Target, 5-formyltetrahydrofolate cyclo-ligase from Leptospira: MKLQSRNALRTLLTLLEEREKKDLAILEFLKEITFDARKIIAYSPDKWEVKVDPKVLGWEHSGKEIYFPRIQDEKLEFILPEAWESGPFGILEPKGTKTLNFKDAEWIIVPALGYDQLGYRLGRGGGFYDRTLFEMDFTKLIGLTYEELFPASFAKEDHDIRVGTIVTEKKIYQIV

Starting nanobody (VHH), numbered sequentially rather than by an antibody scheme: EVQLVESGGGLVQAGGSLRLSCVASGITRSPEAYAWYRQPPGNERDWVATIFRKNTIAADSVKGRFTVSRDNAKNTLYLQMNSLEPEDTATYYCWDIFKVIWGQGTLVTVSS

Computed backbone of the complex, before any changes:
């Protein structure tokens, strides 16, 4: 069930029009939400994910600290990047000495293929975010998706995390 | 509740054509997204084609031979299958992607 839903959402993403424009609109909302935040966890997007770009967000000269995930064992650690290297699965991973405990992040922006109407996330299937963030206050998590793909439906598991805020190119949804 | 009912399957000689239909009933969301899958005898379900709004994509194995379309007025999804081959023999299913709902399937048998 989840594999079929993941493949279907990937196919819909290939059929989605104007993704670049939609990504930019999503980032404008994200900029507003994160304006006063100092410590943020973000992600390095693959081709299926909303293109979070710190340059477009104005984060590079803001005094904010932006941490990125690196796989460590079966979980994620969050590193302030000093450099980048290729990691598992062809995704860039940060190199650096400063780390952040996820509980200290003001916002955590998570990647997904889609979200349901309750904020549950459908990821790529590796389970790294679910295992790492199971204790996190879901109101600190932001999910990004496209209006035409939201909400999606998919099978849920007990360990699946949810996000408290979902941003599309058209609006911000607060999950209660 | 959304329900999907496939029809139009049957026996056809290699080289022939069939058009499958999938009638959707119940409350749906906008935009809608549907896919055709097929299950060859003794095998798992394979993706065939997807339609999202007016845009379509098909698996390489059927590209150029199968066309998916939708009649919004009739709430009906179609799969036009041309140049059929014995390897196309399968039960064909339609699937509502956003509701995660399957139809019951319609059998297509292609004889040599």

The site on the target combined a largely nonpolar helical face (Gln4, Ser5, Ala8, Leu9, Thr11, Leu12, Leu15), the following loop (Leu16, Glu17) and a second loop running from Glu148 to Phe154. The nanobody's CDR1 began against target Leu12, Glu148 and Pro151, and its CDR2 covered the end of the helix and reached both loops. CDR3 stretched from target Gln4 across to Ser153.

Every structure and outcome here came from a computer prediction, and none was measured in a laboratory. Each mutant was built on the reference, the best design up to that point, and compared with it.

## Mutant 1: Thr56Ile + Ile97Arg

In the starting design, CDR2's Thr56 only grazed target Leu15, while CDR3's Ile97 rested on target Ala8 and Leu12. The pair of substitutions was predicted to be very harmful and was dropped. The mutant could not be placed reliably on the target. A long, charged arginine probably suited the nonpolar helix face poorly, though Thr56Ile may have contributed.

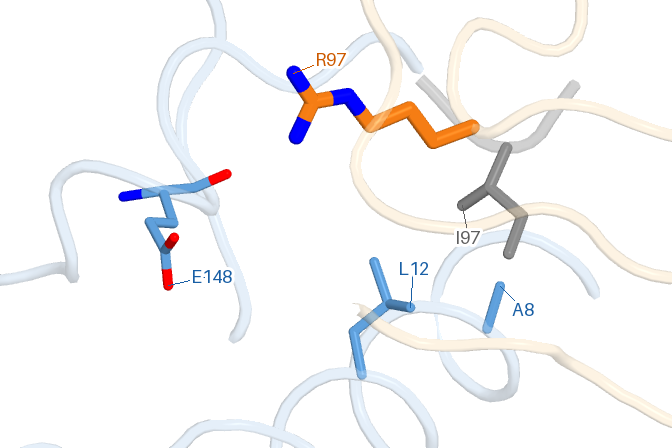
Ile97Arg overlaid on the reference pose near target Ala8, Leu12 and Glu148, with the old side chain gray, the new one orange and target residues blue. Only one of the repeated predictions is pictured each time, with dashes for its possible hydrogen bonds; some don't hold up in repeat predictions, and the text doesn't count them.

## Mutant 2: Ala33Pro + Phe98Leu

Ala33 in CDR1 touched target Leu12. Phe98 in CDR3 lay against target Leu12 and Leu149, and its backbone hydrogen-bonded to Ser153. The modelled interface improved, making this mutant the reference.

Pro33 stayed on Leu12, while Leu98 sat against Leu149 and Ala152 and kept the bonds to Ser153. Binder Phe52 gained contact with target Glu148, but binder Arg29 lost its hydrogen bond to that residue and Arg53 its packing there. Proline may have stiffened CDR1, or leucine may have fitted the target loop better; the two effects could not be separated.

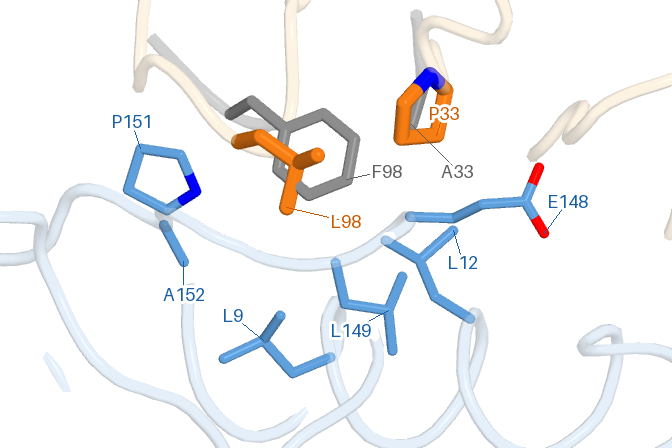
Phe98Leu and Ala33Pro beside target Leu12, Leu149 and Ala152.

## Mutant 3: Leu98Asn + Lys99Ala

Leu98 held CDR3 against target Leu149, Ala152 and Ser153, whereas its neighbour Lys99 merely brushed Ser153. The predicted effect was strongly negative, and the reference stood. No dependable binding pose emerged. Since Lys99 had so little contact, the likelier cause was a polar amide replacing leucine in a nonpolar spot.

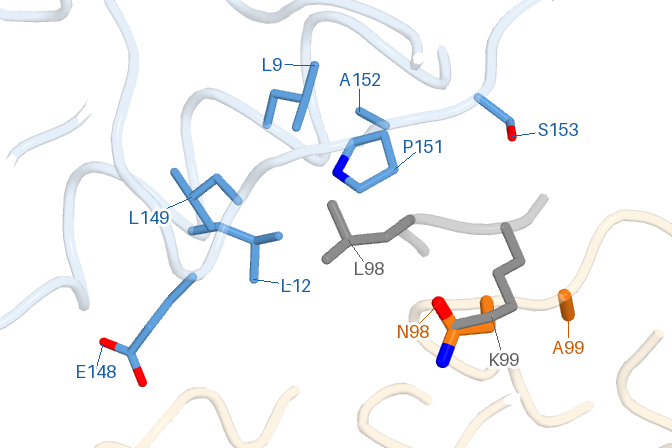
Leu98Asn and Lys99Ala superimposed on the reference pose near target Leu149, Ala152 and Ser153.

## Mutant 4: Pro33Tyr + Leu98Ala

Pro33 leaned on target Leu12, and the Leu98 side chain met target Leu149 and Ala152. With both replaced, the modelled interface deteriorated sharply, and neither substitution was kept. The nanobody's position became uncertain. Tyrosine may have crowded the helix, alanine may have left a gap against the loop, or both.

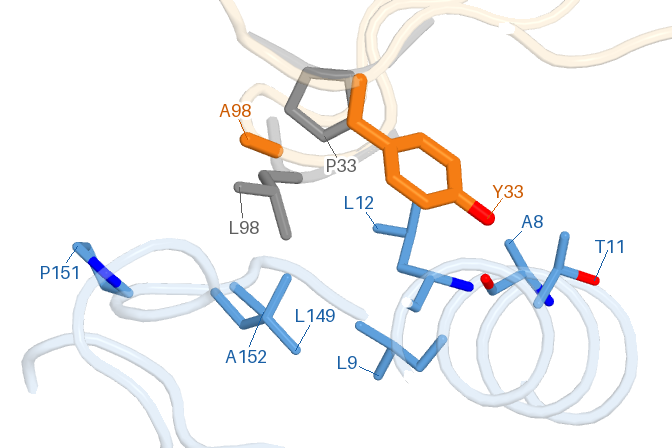
Leu98Ala and Pro33Tyr laid over the reference pose beside target Leu12, Leu149 and Ala152.

## Mutant 5: Arg53Gln + Ile97Val

Arg53 in CDR2 formed a salt bridge with target Glu148, and Ile97 covered target Ala8 and Leu12. These substitutions were predicted to be harmless but brought no clear gain, so the reference was unchanged.

Gln53 hydrogen-bonded to Glu148 and to the backbone of target Glu17, and Val97 kept isoleucine's partners. Binder Asn55 lost its bond to Glu17, while binder Thr50 and Leu98 gained contact with target Leu15 and Leu12, respectively. Neutral hydrogen bonds apparently could stand in for the salt bridge, and valine preserved the branched, nonpolar character at 97.

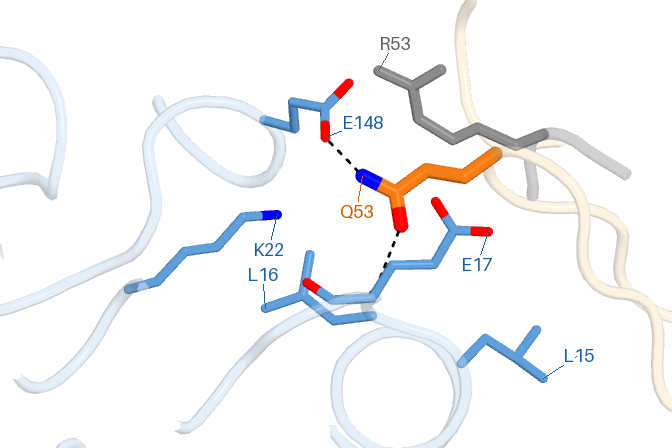
Arg53Gln with target Glu17 and Glu148.

## Mutant 6: Phe52Leu + Ile57Ala

Phe52 in CDR2 spanned target Leu12, Leu15, Leu16, Glu148 and Leu149, and Ile57 also pressed on Leu15. The predicted effect was positive, and both substitutions passed into the reference.

Leu52 touched just Leu15 and Leu16, and Ala57 still reached Leu15. Binder Thr50 now met Leu15 too, and Arg53 again packed against Glu148. The smaller side chains may have let CDR2 settle more comfortably around the end of the helix, although neither was tested alone.

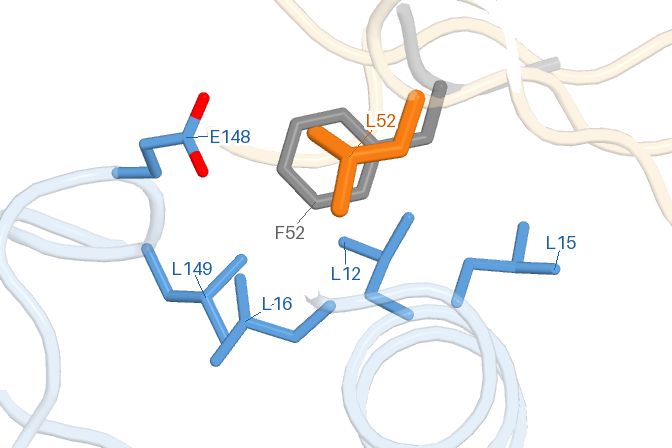
Phe52Leu among target Leu12, Leu15, Leu16, Glu148 and Leu149.

## Mutant 7: Arg53Gly + Leu98Asn

Both original residues gripped the target's second loop, Arg53 at Glu148 and Leu98 at Leu149, Ala152 and Ser153. Replacing them was predicted to be severely harmful, so the reference was retained.

Gly53 made no lasting contact. Asn98 only skimmed target Pro151 and Ala152, without the bonds to Ser153. Binder Trp95 and Trp102 left target Gln4, and new contacts from binder Arg29, Pro31 and Trp47 did not compensate. Losing two holds on one loop probably shifted the nanobody. Asn98 had also featured in mutant 3, but again it was not the only change.

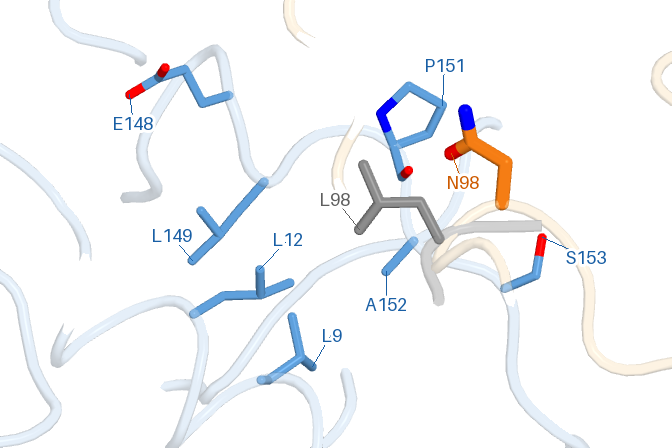
Leu98Asn near target Leu149, Pro151, Ala152 and Ser153.

## Mutant 8: Thr50Ile

Thr50 in CDR2 sat against target Thr11 and Leu15. The modelled interface deteriorated, and threonine stayed. Ile50 touched target Ala8, Thr11 and Leu12 but no longer Leu15. Its extra bulk may have disturbed how CDR2 lay along the helix, even though a nonpolar residue matched the surface chemically.

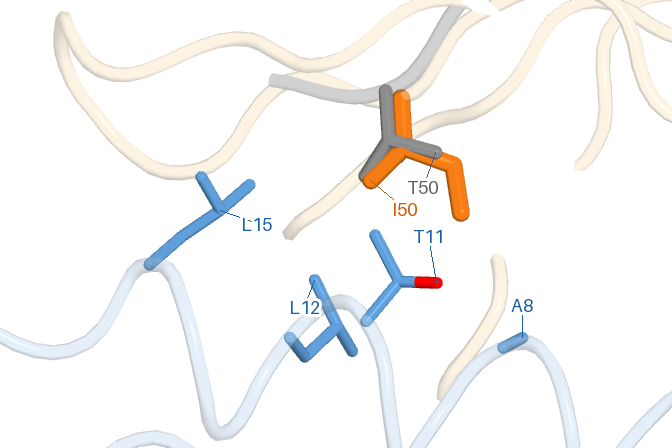
Thr50Ile against target Ala8, Thr11, Leu12 and Leu15.

## Mutant 9: Pro33Ile + Asn55Gln

Pro33 contacted target Leu12. Asn55 in CDR2 lay on target Leu15 and hydrogen-bonded to its backbone and to Glu17. The predicted effect was heavily negative, and the mutant was set aside. It had no trustworthy placement on the target. Glutamine's extra carbon could have put the amide out of register with its partners, and isoleucine could have been too bulky at 33.

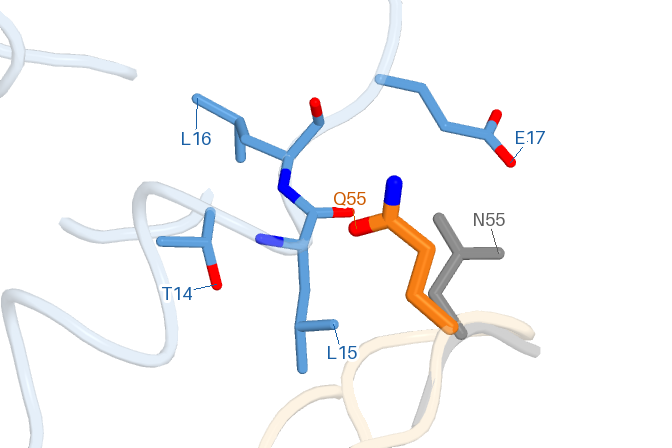
Asn55Gln overlaid on the reference pose near target Leu15 and Glu17.

## Mutant 10: Leu52Trp

Leu52 nestled against target Leu15 and Leu16. Tryptophan here was predicted to be harmful and was not adopted. It added contacts with target Leu12, Glu148 and Leu149, much like the original phenylalanine, but binder Thr50 lost Leu15 and Arg53 stopped packing on Glu148. This reversed the gains seen in mutant 6, suggesting that a large ring at 52 reached more of the target at its neighbours' expense.

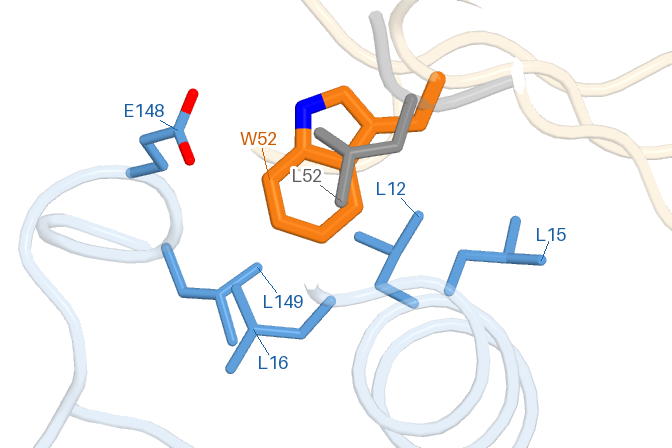
Leu52Trp surrounded by target Leu12, Leu15, Leu16, Glu148 and Leu149.

## Mutant 11: Arg29Gly + Leu52Glu

By this stage Arg29 in CDR1 had no persistent target contact, while Leu52 lay on target Leu15 and Leu16. The modelled interface deteriorated drastically, leaving the reference in place. No convincing pose was found. A carboxylate among leucines and near the acidic target Glu148 was the likelier problem, although glycine might also have loosened CDR1.

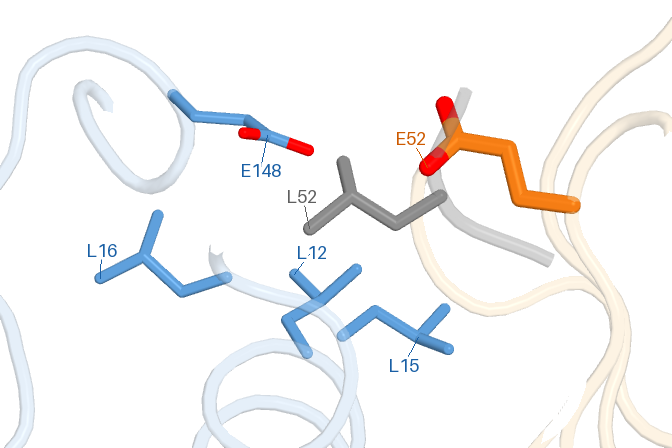
Leu52Glu with target Leu12, Leu15, Leu16 and Glu148.

## Mutant 12: Ile97Tyr

Ile97 fitted against target Ala8 and Leu12. This single substitution was predicted to be highly harmful and was discarded. The binding position was no longer well defined. Given that valine had been tolerated and the arginine mutant had not, the space over the helix probably suited only a compact, nonpolar side chain.

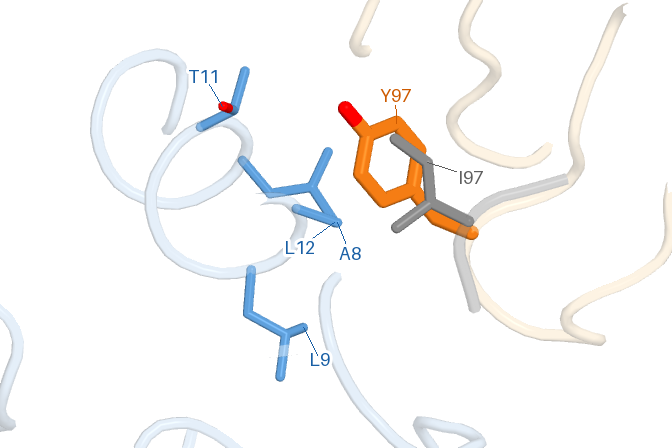
Ile97Tyr beside target Ala8, Leu9, Thr11 and Leu12.

## Mutant 13: Pro31Arg + Leu52Ile

Pro31 in CDR1 no longer touched the target consistently, and Leu52 met target Leu15 and Leu16. The predicted effect was negative, so neither substitution went forward.

Arg31 packed against target Glu148 and hydrogen-bonded to the backbones of Glu147 and Glu148. Ile52 kept Leu15 but exchanged Leu16 for Leu12 and Glu148. These contacts did not readily explain the decline, though isoleucine's different branching or the loss of proline's rigidity may have mattered.

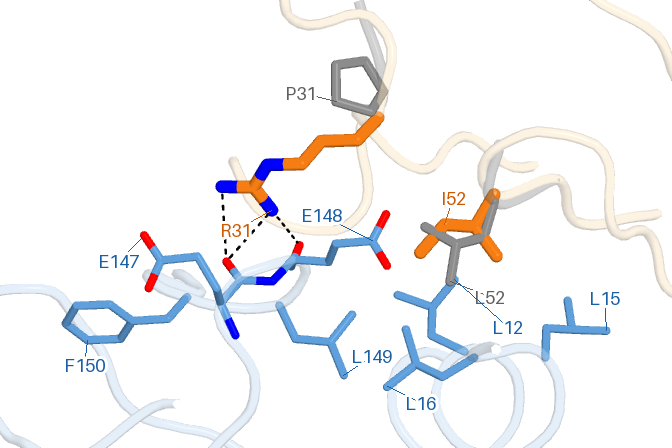
Leu52Ile and Pro31Arg near target Leu12, Leu15, Leu16, Glu147 and Glu148.

## Mutant 14: Val100Asn

Val100 in CDR3 rested on target Ser153 at the edge of the site. Asparagine was predicted to be helpful, and this mutant became the reference. Asn100 kept the same partner, while binder Leu98 lost one hydrogen bond to Ser153 and retained the backbone-to-backbone one. The contacts did not account for the gain; a polar side chain may simply have suited the rim better.

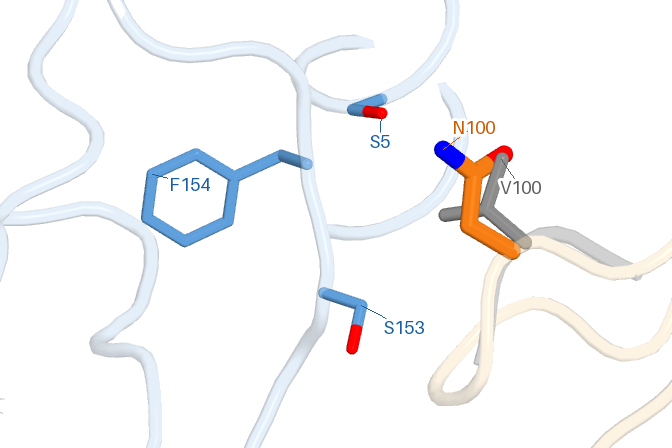
Val100Asn near target Ser5, Ser153 and Phe154.

## Mutant 15: Pro31His + Pro33Leu

Of these two CDR1 prolines, Pro31 had no stable target partner and Pro33 touched target Leu12. Their replacement had a strongly negative predicted effect and was rejected. The nanobody could not be positioned with confidence. Every mutant with a residue larger than proline at 33 had ended this way, hinting at limited room, though each carried a second substitution.

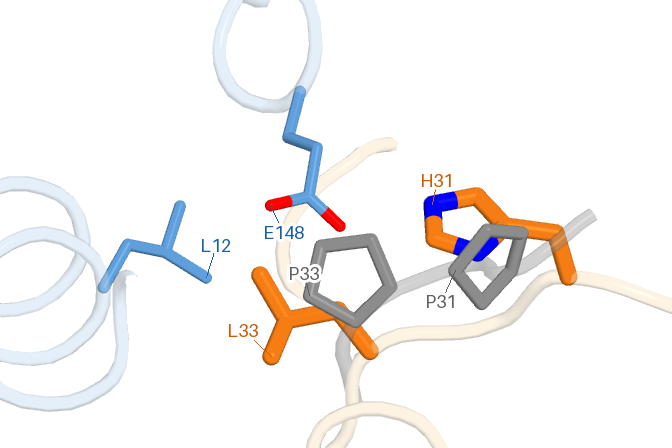
Pro33Leu and Pro31His with target Leu12 and Glu148.

## Final design and target preferences

The best design was mutant 14, carrying Ala33Pro + Phe52Leu + Ile57Ala + Phe98Leu + Val100Asn. Its modelled interface was confidently placed and greatly improved over the start.

Final sequence: EVQLVESGGGLVQAGGSLRLSCVASGITRSPEPYAWYRQPPGNERDWVATILRKNTAAADSVKGRFTVSRDNAKNTLYLQMNSLEPEDTATYYCWDILKNIWGQGTLVTVSS

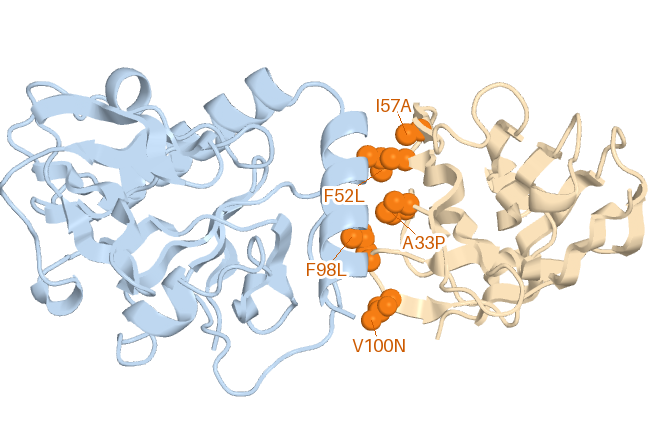
The whole final complex, with the target pale blue, the binder pale orange and side chains that differ from the start as orange spheres.

The predictions favored compact side chains over the target's helix and its cluster of leucines. On the binder, that meant proline or alanine at 33 and isoleucine or valine at 97 against target Leu12. Around target Leu15, it meant binder Thr50, Leu52 and Ala57. Binder Leu98 supplied nonpolar contact with target Leu149 and Ala152, along with a backbone bond to Ser153. Binder Tyr37, Trp95 and Trp102 lay against target Gln4 but were never varied.

Polar residues were favored at the margins: binder Asn55 by target Leu15 and Glu17, arginine or glutamine at 53 facing target Glu148, and Asn100 beside target Ser153.

Single substitutions argued against tryptophan at 52, tyrosine at 97 and isoleucine at 50. Paired ones pointed, less certainly, to avoiding charge at 52 or 97, larger residues at 33, and asparagine or alanine at 98. Overall, the predictions favored a close fit of modestly sized side chains over touching as much of the target as possible.